# Design review: an antibody Fv against a bacterial GTP-binding protein

The target, a bacterial GTP-binding protein or possibly one domain of it: MHIDDHSLCNDFPQQRELILRLINGNEEFARIAEAYTRIDIEIHALEVDESPIGDDSMHQLKHQRSLLKDGLYERMMAAE

The starting Fv: VH: EVKLQESGPSLVKPSQTLSLTCSVTGDSLFSDYWSWIRQFPGNRLEYMGFVFIDGSAYYNPSLKSRISITRDTSKNQYYLDLNSVTTEDTAVYYCANGFLDYWGQGTTVTVSS VL: DIELTQSPATLSVTPGNSVSISCRASQSLLSYNGIQVLFWYQQKSHESPRLLIKYASILESGIPSRFSGSGSGTDFTLSINSVETEDLAVYFCQQSLRLPKTFGGGTKLEIK

The two are predicted to dock like this:
Amino acid sequence: MHIDDHSLCNDFPQQRELILRLINGNEEFARIAEAYTRIDIEIHALEVDESPIGDDSMHQLKHQRSLLKDGLYERMMAAE
Amino acid sequence: EVKLQESGPSLVKPSQTLSLTCSVTGDSLFSDYWSWIRQFPGNRLEYMGFVFIDGSAYYNPSLKSRISITRDTSKNQYYLDLNSVTTEDTAVYYCANGFLDYWGQGTTVTVSS
Amino acid sequence: DIELTQSPATLSVTPGNSVSISCRASQSLLSYNGIQVLFWYQQKSHESPRLLIKYASILESGIPSRFSGSGSGTDFTLSINSVETEDLAVYFCQQSLRLPKTFGGGTKLEIK
């Protein structure tokens, strides 16, 4: 079981079966999905504690998360 | 892959400032921030804080008034300053990436008169 | 701070037997996305900690399959099937759900 399926399934609830298939059958997809989940968790921890980092750095982290999410979505659409 | 190496004095006198350097080589996909962790005699680990690539920092509230974590991105080096040390600050000091999956080898610092 | 309590503090085992190490958190480690933000590390003598298990149950790359993790909420377990002599180490749990990140007190695994 990959940790990434929970975070992605929340973002793409109608594609749960596709996400699980890709995580288990595609090493690159699984690696990108884990990276997305890791950065998402760190962003949440920072936000809960009224983040000490600057607005530009927080924006950069959120941008990186968005790029990973977009990459996962593109791969999902290509596999459908 | 990332490699981290701590350096600095192994002996510091009480009331002085402990200053350590973390030198980072290599790259990883998520090298956004760098942490300091220390390990006391008896194995207890304490997360000290981090510095983000833009210089923003988080400090464990237990150390907030005494700790400073800074960086020099041109040297790919990250610095720990701990002020007003006591013998209770004797520990092995580690640097690590923000996800704590890459750790340095650690450097032992003894605070003694 | 989220406190992590490990038990037992010390554990002795004959090679080939299996062991379990417990980590209890003072509050749930379940993230809003349903992920258990709990990690396990191994530290051999004179070495830095080495990541074993991510997010309670995910084996880190390069770690032997005899290691596994389980649990949820506040109760987590590291299991070592068929312990080998090289497994002599101190084991730590660690949480990253809330800052500051915190560690358990460690469990020393001794080999008989």
């Amino acid at each position: 079981m990959h940790i990434d399926d929970h975070s992605l399934c929340n973002d793409f609830p109608q594609q749960r079966e596709l996400i699980l298939r890709l995580i288990n059958g595609n090493e690159e997809f699984a690696r990108i999905a884990e990276a997305y989940t890791r950065i998402d968790i760190e962003i949440h921890a920072l936000e809960v504690d009224e983040s000490p980092i600057g607005d530009d750095s927080m924006h950069q982290l959120k941008h990186q998360r968005s790029l990973l999410k977009d990459g996962l979505y593109e791969r999902m659409m290509a596999a459908e | 892959e990332v490699k981290l190496q701590e350096s600095g004095p192994s002996l510091v006198k009480p009331s002085q400032t402990l200053s350590l350097t973390c030198s980072v080589t290599g790259d990883s996909l998520f090298s956004d921030y760098w942490s300091w962790i220390r390990q006391f005699p008896g194995n207890r680990l304490e997360y000290m804080g981090f510095v983000f690539i833009d210089g923003s920092a988080y400090y464990n509230p237990s150390l907030k008034s005494r700790i400073s974590i800074t960086r020099d991105t041109s040297k790919n080096q990250y610095y720990l300053d701990l002020n007003s040390v006591t013998t209770e600050d004797t520990a092995v000091y580690y640097c690590a990436n923000g996800f704590l999956d890459y750790w340095g080898q650690g450097t032992t610092v003894t605070v003694s008169s | 701070d989220i406190e992590l309590t490990q038990s037992p503090a010390t554990l002795s085992v004959t090679p080939g037997n299996s062991v379990s190490i417990s980590c209890r958190a003072s509050q749930s480690l379940l993230s809003y996305n349903g992920i258990q933000v709990l990690f396990w590390y191994q530290q051999k003598s004179h070495e830095s900690p080495r990541l074993l298990i991510k997010y309670a149950s995910i084996l880190e790359s390069g770690i032997p399959s005899r290691f596994s993790g389980s649990g949820s909420g506040t109760d987590f377990t590291l299991s070592i099937n068929s312990v080998e002599t090289e497994d002599l180490a101190v084991y730590f749990c660690q949480q990253s759900l809330r800052l500051p990140k915190t560690f358990g007190g460690g469990t020393k695994l001794e080999i008989k």

Numbering runs sequentially along each chain, without an antibody scheme. Fv residues are labelled heavy-chain or light-chain, and all others belong to the target.

The site is helical and mixes charged and hydrophobic surface. In the starting complex, target E42 forms a salt bridge with light-chain K101 and a hydrogen bond with heavy-chain Y33, while target R38 pairs with heavy-chain D101. CDR-L1 covers target D40, I41 and H44, CDR-L3 reaches V48 and D49, and CDR-H2 lies across L46, I53, S57 and L61.

However plausible, the structures and binding effects described here are computed predictions, not measurements. Each design is built on and compared with the template, the best sequence so far, which is initially the starting Fv.

## 1. Light-chain I58N

Light-chain I58N leaves predicted binding about the same, and the template stands. In CDR-L2, the isoleucine rests against target H2 and I3, whereas the asparagine only grazes M1 and H2. Giving up this packing has no evident cost, which suggests that it contributes little.

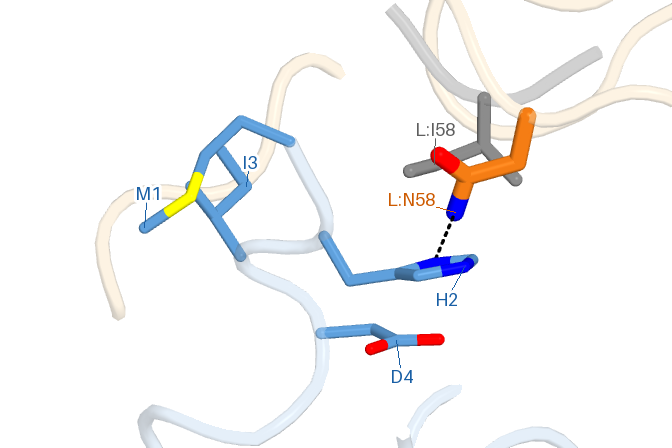
Light-chain I58N, with the old side chain in gray, the new one in orange and target M1, H2, I3 and D4 in blue. Only one of the repeated predictions is pictured each time, with dashes for its possible hydrogen bonds; a bond that most other predictions lack is treated as absent in the text.

## 2. Heavy-chain A57W

With heavy-chain A57W, the Fv is about as likely to bind, by the model, so the edit is dropped. The CDR-H2 alanine has no consistent contact, and tryptophan reaches target P52. Nearby heavy-chain residues also gain packing against target I32, Q60 and Q64. The added contacts bring no clear benefit, so more contact alone is a poor guide.

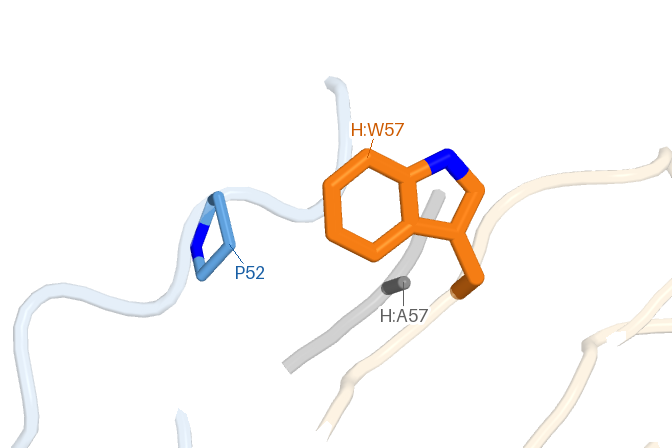
Heavy-chain A57W beside target P52.

## 3. Light-chain L99A

Predicted binding holds steady with light-chain L99A, and the template keeps its leucine. This CDR-L3 residue has a backbone hydrogen bond with target D49, which gives way to faint contact between the alanine and target A45 and L46. Meanwhile, CDR-H2 picks up packing against target L46, S57 and Q60, possibly offsetting the loss.

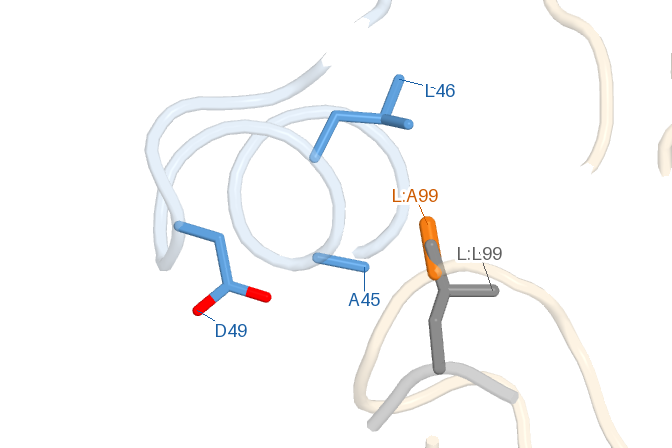
Light-chain L99A with target A45, L46 and D49.

## 4. Light-chain Y55S

Light-chain Y55S makes predicted binding stronger, and this design becomes the template. The CDR-L2 tyrosine lies against target I3, R38 and I41, while serine makes no lasting contact. Elsewhere, heavy-chain F99 gains packing against target I39, as does light-chain L99 against target D49.

Since serine offers nothing directly, the benefit probably comes from removing the ring. A bulky residue can touch the target while keeping other loops from settling against it.

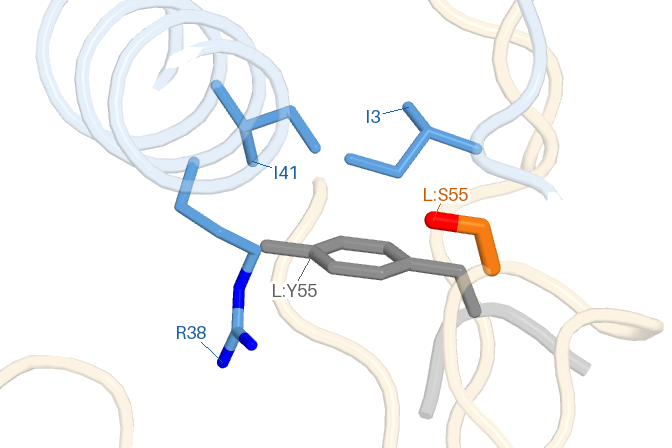
Light-chain Y55S with target I3, R38 and I41.

## 5. Light-chain I35L

Light-chain I35L makes no appreciable difference to predicted binding and is not kept. In the current template, this CDR-L1 isoleucine touches target D4, H6 and T37. Leucine retains H6 and T37 and exchanges D4 for I41, and a salt bridge forms between light-chain K54 and target E34. The isomers are similarly hydrophobic, and this surface appears to accept either shape.

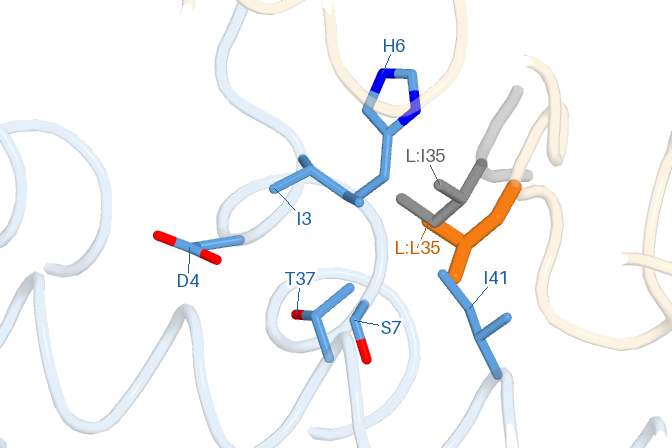
Light-chain I35L among target D4, H6, T37 and I41.

## 6. Light-chain K54W/R98F/K101H

The light-chain K54W/R98F/K101H design is less likely to bind, by the model, and the template is unchanged. In the framework, light-chain W54 spreads over target A33, E34 and T37, where lysine meets only E34. In CDR-L3, light-chain F98 touches target V48 just as arginine does, and light-chain H101 replaces the salt bridge to target E42 with a hydrogen bond. Heavy-chain packing rearranges, and light-chain Y32 loses its hydrogen bond to target D40.

Each edit removes a positive charge facing an acidic stretch of the target. Losing the E42 salt bridge is a plausible cause, but this design cannot separate the edits.

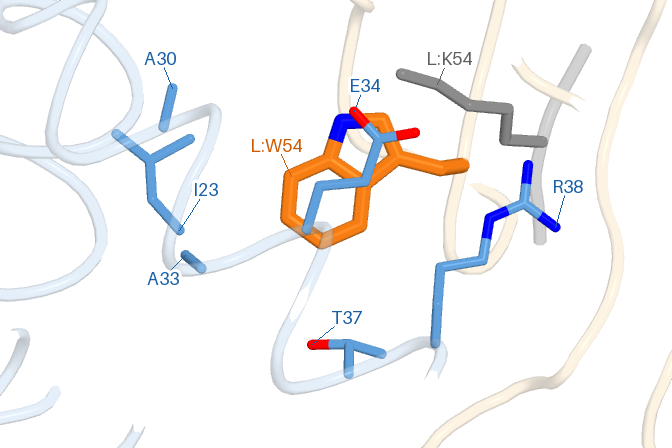
Light-chain K54W near target A33, E34, T37 and R38.

## 7. Light-chain K101G

Predicted binding is far weaker with light-chain K101G, so the lysine stays. Glycine has no side chain to reach target E42, and the salt bridge disappears. New packing of heavy-chain F52 against target I53 and a salt bridge from light-chain K54 to target E34 do not compensate.

This single edit points to the charge pair with E42 as an anchor, although glycine may also loosen CDR-L3. That reading fits the milder loss in design 6, where histidine still offers E42 a hydrogen bond.

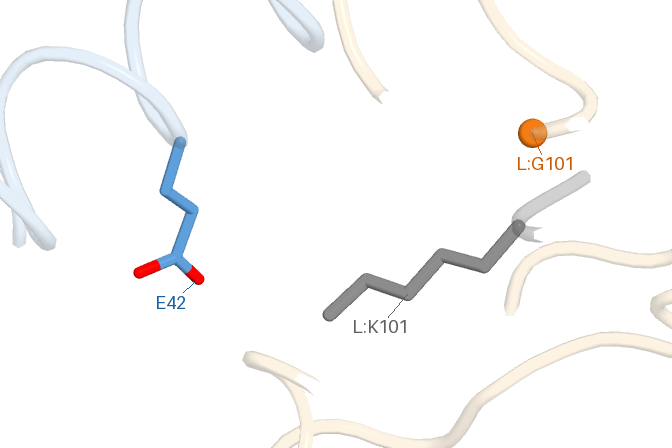
Light-chain K101G opposite target E42.

## 8. Light-chain I58K

By the model, light-chain I58K leaves the Fv about as likely to bind, and it is not adopted. The isoleucine has no stable contact in this template. Lysine reaches target D5 and H6, hydrogen-bonds to H6 and forms a salt bridge with E34. However, light-chain Y32 loses its bond to target D40, and light-chain L99 comes away from target L46. These changes may cancel, or the new polar contacts may be worth little in competition with water.

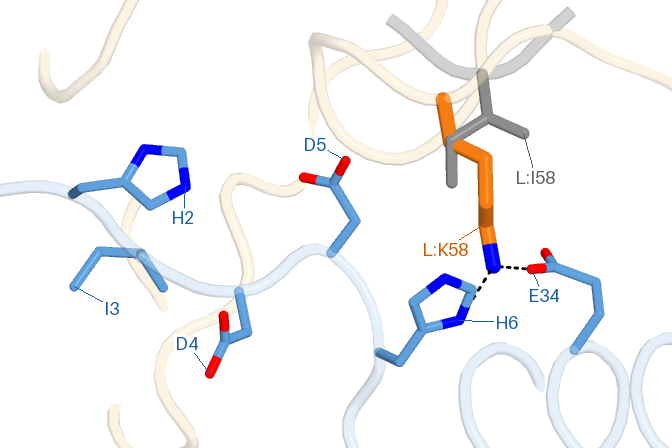
Light-chain I58K with target D5, H6 and E34.

## 9. Heavy-chain G98L

Heavy-chain G98L makes the Fv more likely to bind, by the model, and joins the template. The CDR-H3 glycine scarcely reaches target E42, while leucine rests against it. Heavy-chain Y33 gives up its contacts with E42, including the hydrogen bond, and gains packing against target L61.

Leucine may fill a gap beside the nonpolar stem of the glutamate, and replacing glycine may also steady the loop. Even a charged target residue can offer a surface for packing.

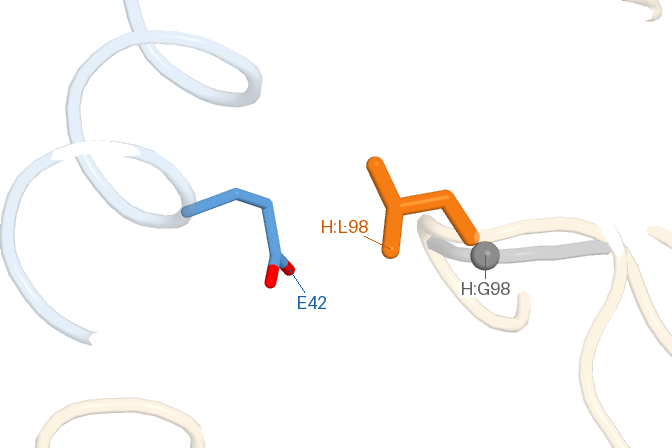
Heavy-chain G98L beside target E42.

## 10. Heavy-chain Y58D/F99N and light-chain V37H

Combining heavy-chain Y58D/F99N with light-chain V37H makes predicted binding far weaker, and the template stands. The model cannot place this Fv reliably, so only the old contacts offer clues. Heavy-chain F99 in CDR-H3 lies across target R38, I39 and E42, with a backbone hydrogen bond to R38. Light-chain V37 in CDR-L1 meets target I41, and heavy-chain Y58 in CDR-H2 skims target D49 and I53.

Polar replacements probably spoil hydrophobic packing, and the new aspartate may be repelled by target D49. No single edit can be assigned the loss.

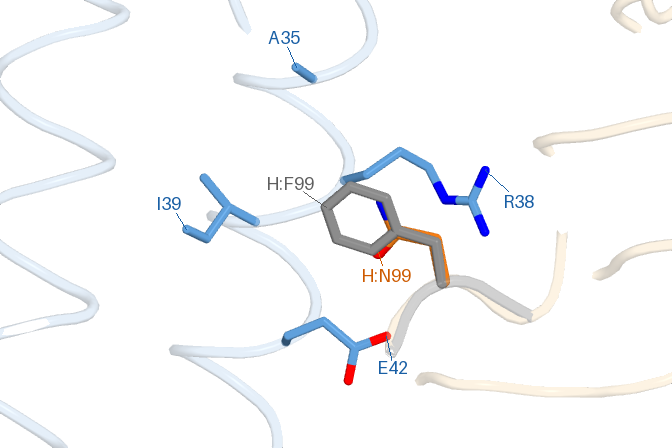
Heavy-chain F99N, overlaid on the template's pose, with target A35, R38, I39 and E42.

## 11. Light-chain L99A

On the current template, light-chain L99A gives weaker predicted binding and is discarded. Leucine now packs against target A45, L46 and D49, which alanine hardly reaches. Hydrogen bonds from heavy-chain D54 to target S57 and from light-chain N33 to target D40 also vanish, despite some new contacts elsewhere.

The same edit is neutral in design 3. The edits adopted since then seem to have given the leucine side chain a larger role, so tolerance on one template need not carry over to another.

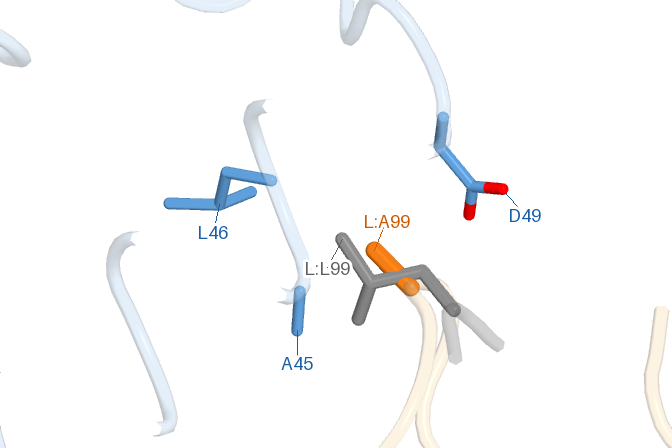
Light-chain L99A facing target A45, L46 and D49.

## 12. Heavy-chain D101E

Heavy-chain D101E leaves predicted binding essentially level, and the template keeps aspartate. In this template the CDR-H3 aspartate only brushes target R38, and glutamate finds no regular partner. The charge is preserved and there is little contact to lose, which may explain the indifference.

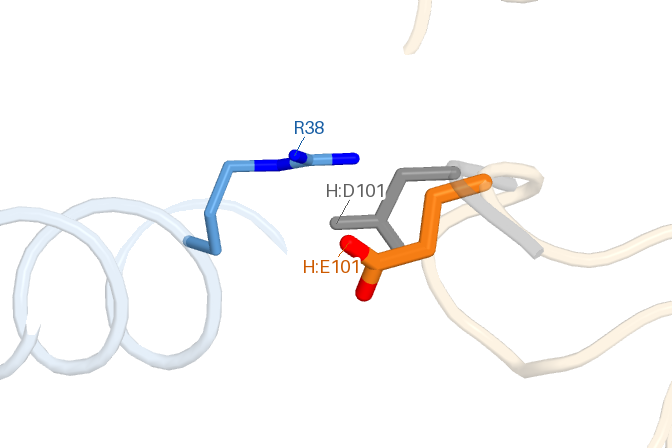
Heavy-chain D101E near target R38.

## 13. Heavy-chain Y33N/F52L/I53S

Predicted binding is stronger with heavy-chain Y33N/F52L/I53S, which becomes the template. In CDR-H1, heavy-chain N33 keeps the tyrosine's hydrogen bond to target Q64 but sheds its packing. In CDR-H2, heavy-chain L52 retains target S57 and L61 and trades I53 for Q60. Heavy-chain S53 hydrogen-bonds to target Q60 and Q64, where isoleucine makes only glancing contact with Q60. Heavy-chain F30 gains target R31 and I32, and heavy-chain F50 gains target S57, although heavy-chain D54 and S56 lose their hydrogen bonds to that serine.

Glutamine amides both donate and accept hydrogen bonds, so small polar partners plausibly suit this patch, and less bulk may let neighbouring residues fit more closely. The gain belongs to the edits as a group.

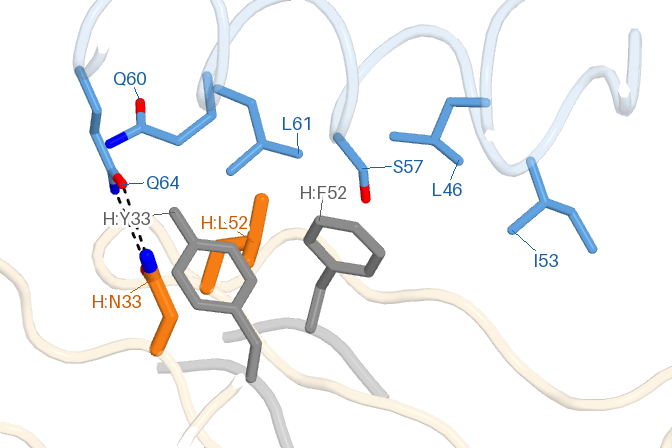
Heavy-chain F52L and Y33N with target I53, S57, Q60, L61 and Q64.

## 14. Heavy-chain Y58I/L98I and light-chain Y32R

With heavy-chain Y58I/L98I and light-chain Y32R, the Fv is less likely to bind, by the model, and none of the edits is kept. Heavy-chain I58 packs against target I53, where the tyrosine has only marginal contacts, and heavy-chain I98 still meets target E42. Light-chain R32 stays against target H44 but lacks the tyrosine's hydrogen bond to D40, despite its complementary charge.

The Fv also shifts on the target. Heavy-chain F30 leaves target R31 and I32 and heavy-chain N33 loses its bond to target Q64, while heavy-chain D54 regains target S57. The lost contacts may account for the result, but the edit responsible is uncertain.

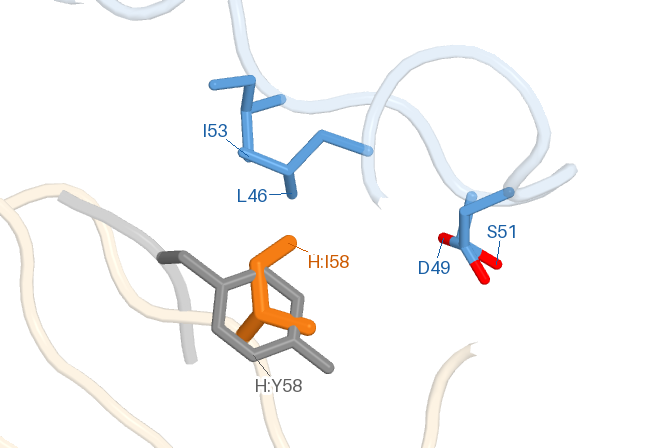
Heavy-chain Y58I with target L46, D49, S51 and I53.

## 15. Light-chain I35L

Repeated on this template, light-chain I35L again leaves predicted binding about where it is and is not carried forward. Isoleucine touches target I41, whereas leucine turns to I3 and H6, and light-chain I58 gains contact with target H2. As in design 5, one packing arrangement seems to serve as well as the other.

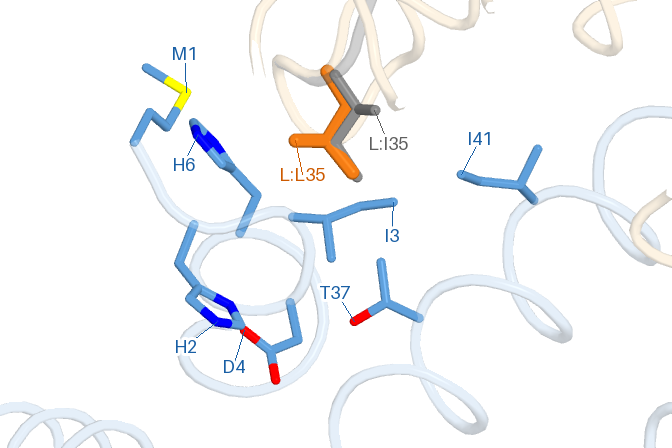
Light-chain I35L with target H2, I3, H6 and I41.

## The final design

The best sequence overall is design 13: VH: EVKLQESGPSLVKPSQTLSLTCSVTGDSLFSDNWSWIRQFPGNRLEYMGFVLSDGSAYYNPSLKSRISITRDTSKNQYYLDLNSVTTEDTAVYYCANLFLDYWGQGTTVTVSS VL: DIELTQSPATLSVTPGNSVSISCRASQSLLSYNGIQVLFWYQQKSHESPRLLIKSASILESGIPSRFSGSGSGTDFTLSINSVETEDLAVYFCQQSLRLPKTFGGGTKLEIK

It carries heavy-chain Y33N/F52L/I53S/G98L and light-chain Y55S. Its predicted binding is far stronger than that of the starting Fv, though confidence in the modelled interface is only moderate.

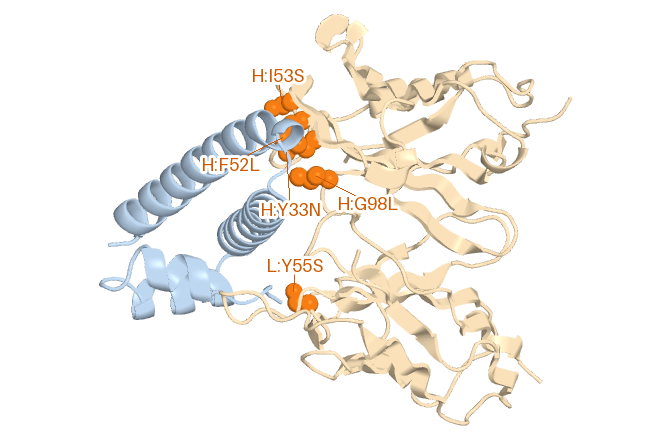
The whole final complex, with the target in pale blue, the Fv in pale orange and side chains that differ from the start as orange spheres.

## What this target wants

The predictions most clearly favor a positive partner for target E42, supplied by light-chain K101, with hydrophobic packing alongside from heavy-chain L98. They also favor leucine over alanine at light-chain 99, against target A45 and L46, in the improved interface. Heavy-chain F99 over target R38 and I39, light-chain V37 against target I41 and light-chain Y32 bonded to target D40 all look worth keeping, though that evidence comes from combined edits.

Elsewhere the model prefers less bulk. It favors serine over tyrosine at light-chain 55 and, as a set, heavy-chain N33, L52 and S53, which offer polar groups to target Q60 and Q64 and an aliphatic side chain to L61.

The predictions argue against removing the charge that faces E42 or making the hydrophobic contacts polar together. They show little reward for the edits tried at light-chain 35 and 58, near the target's N-terminus, or at heavy-chain 57 and 101, even where those edits add contacts.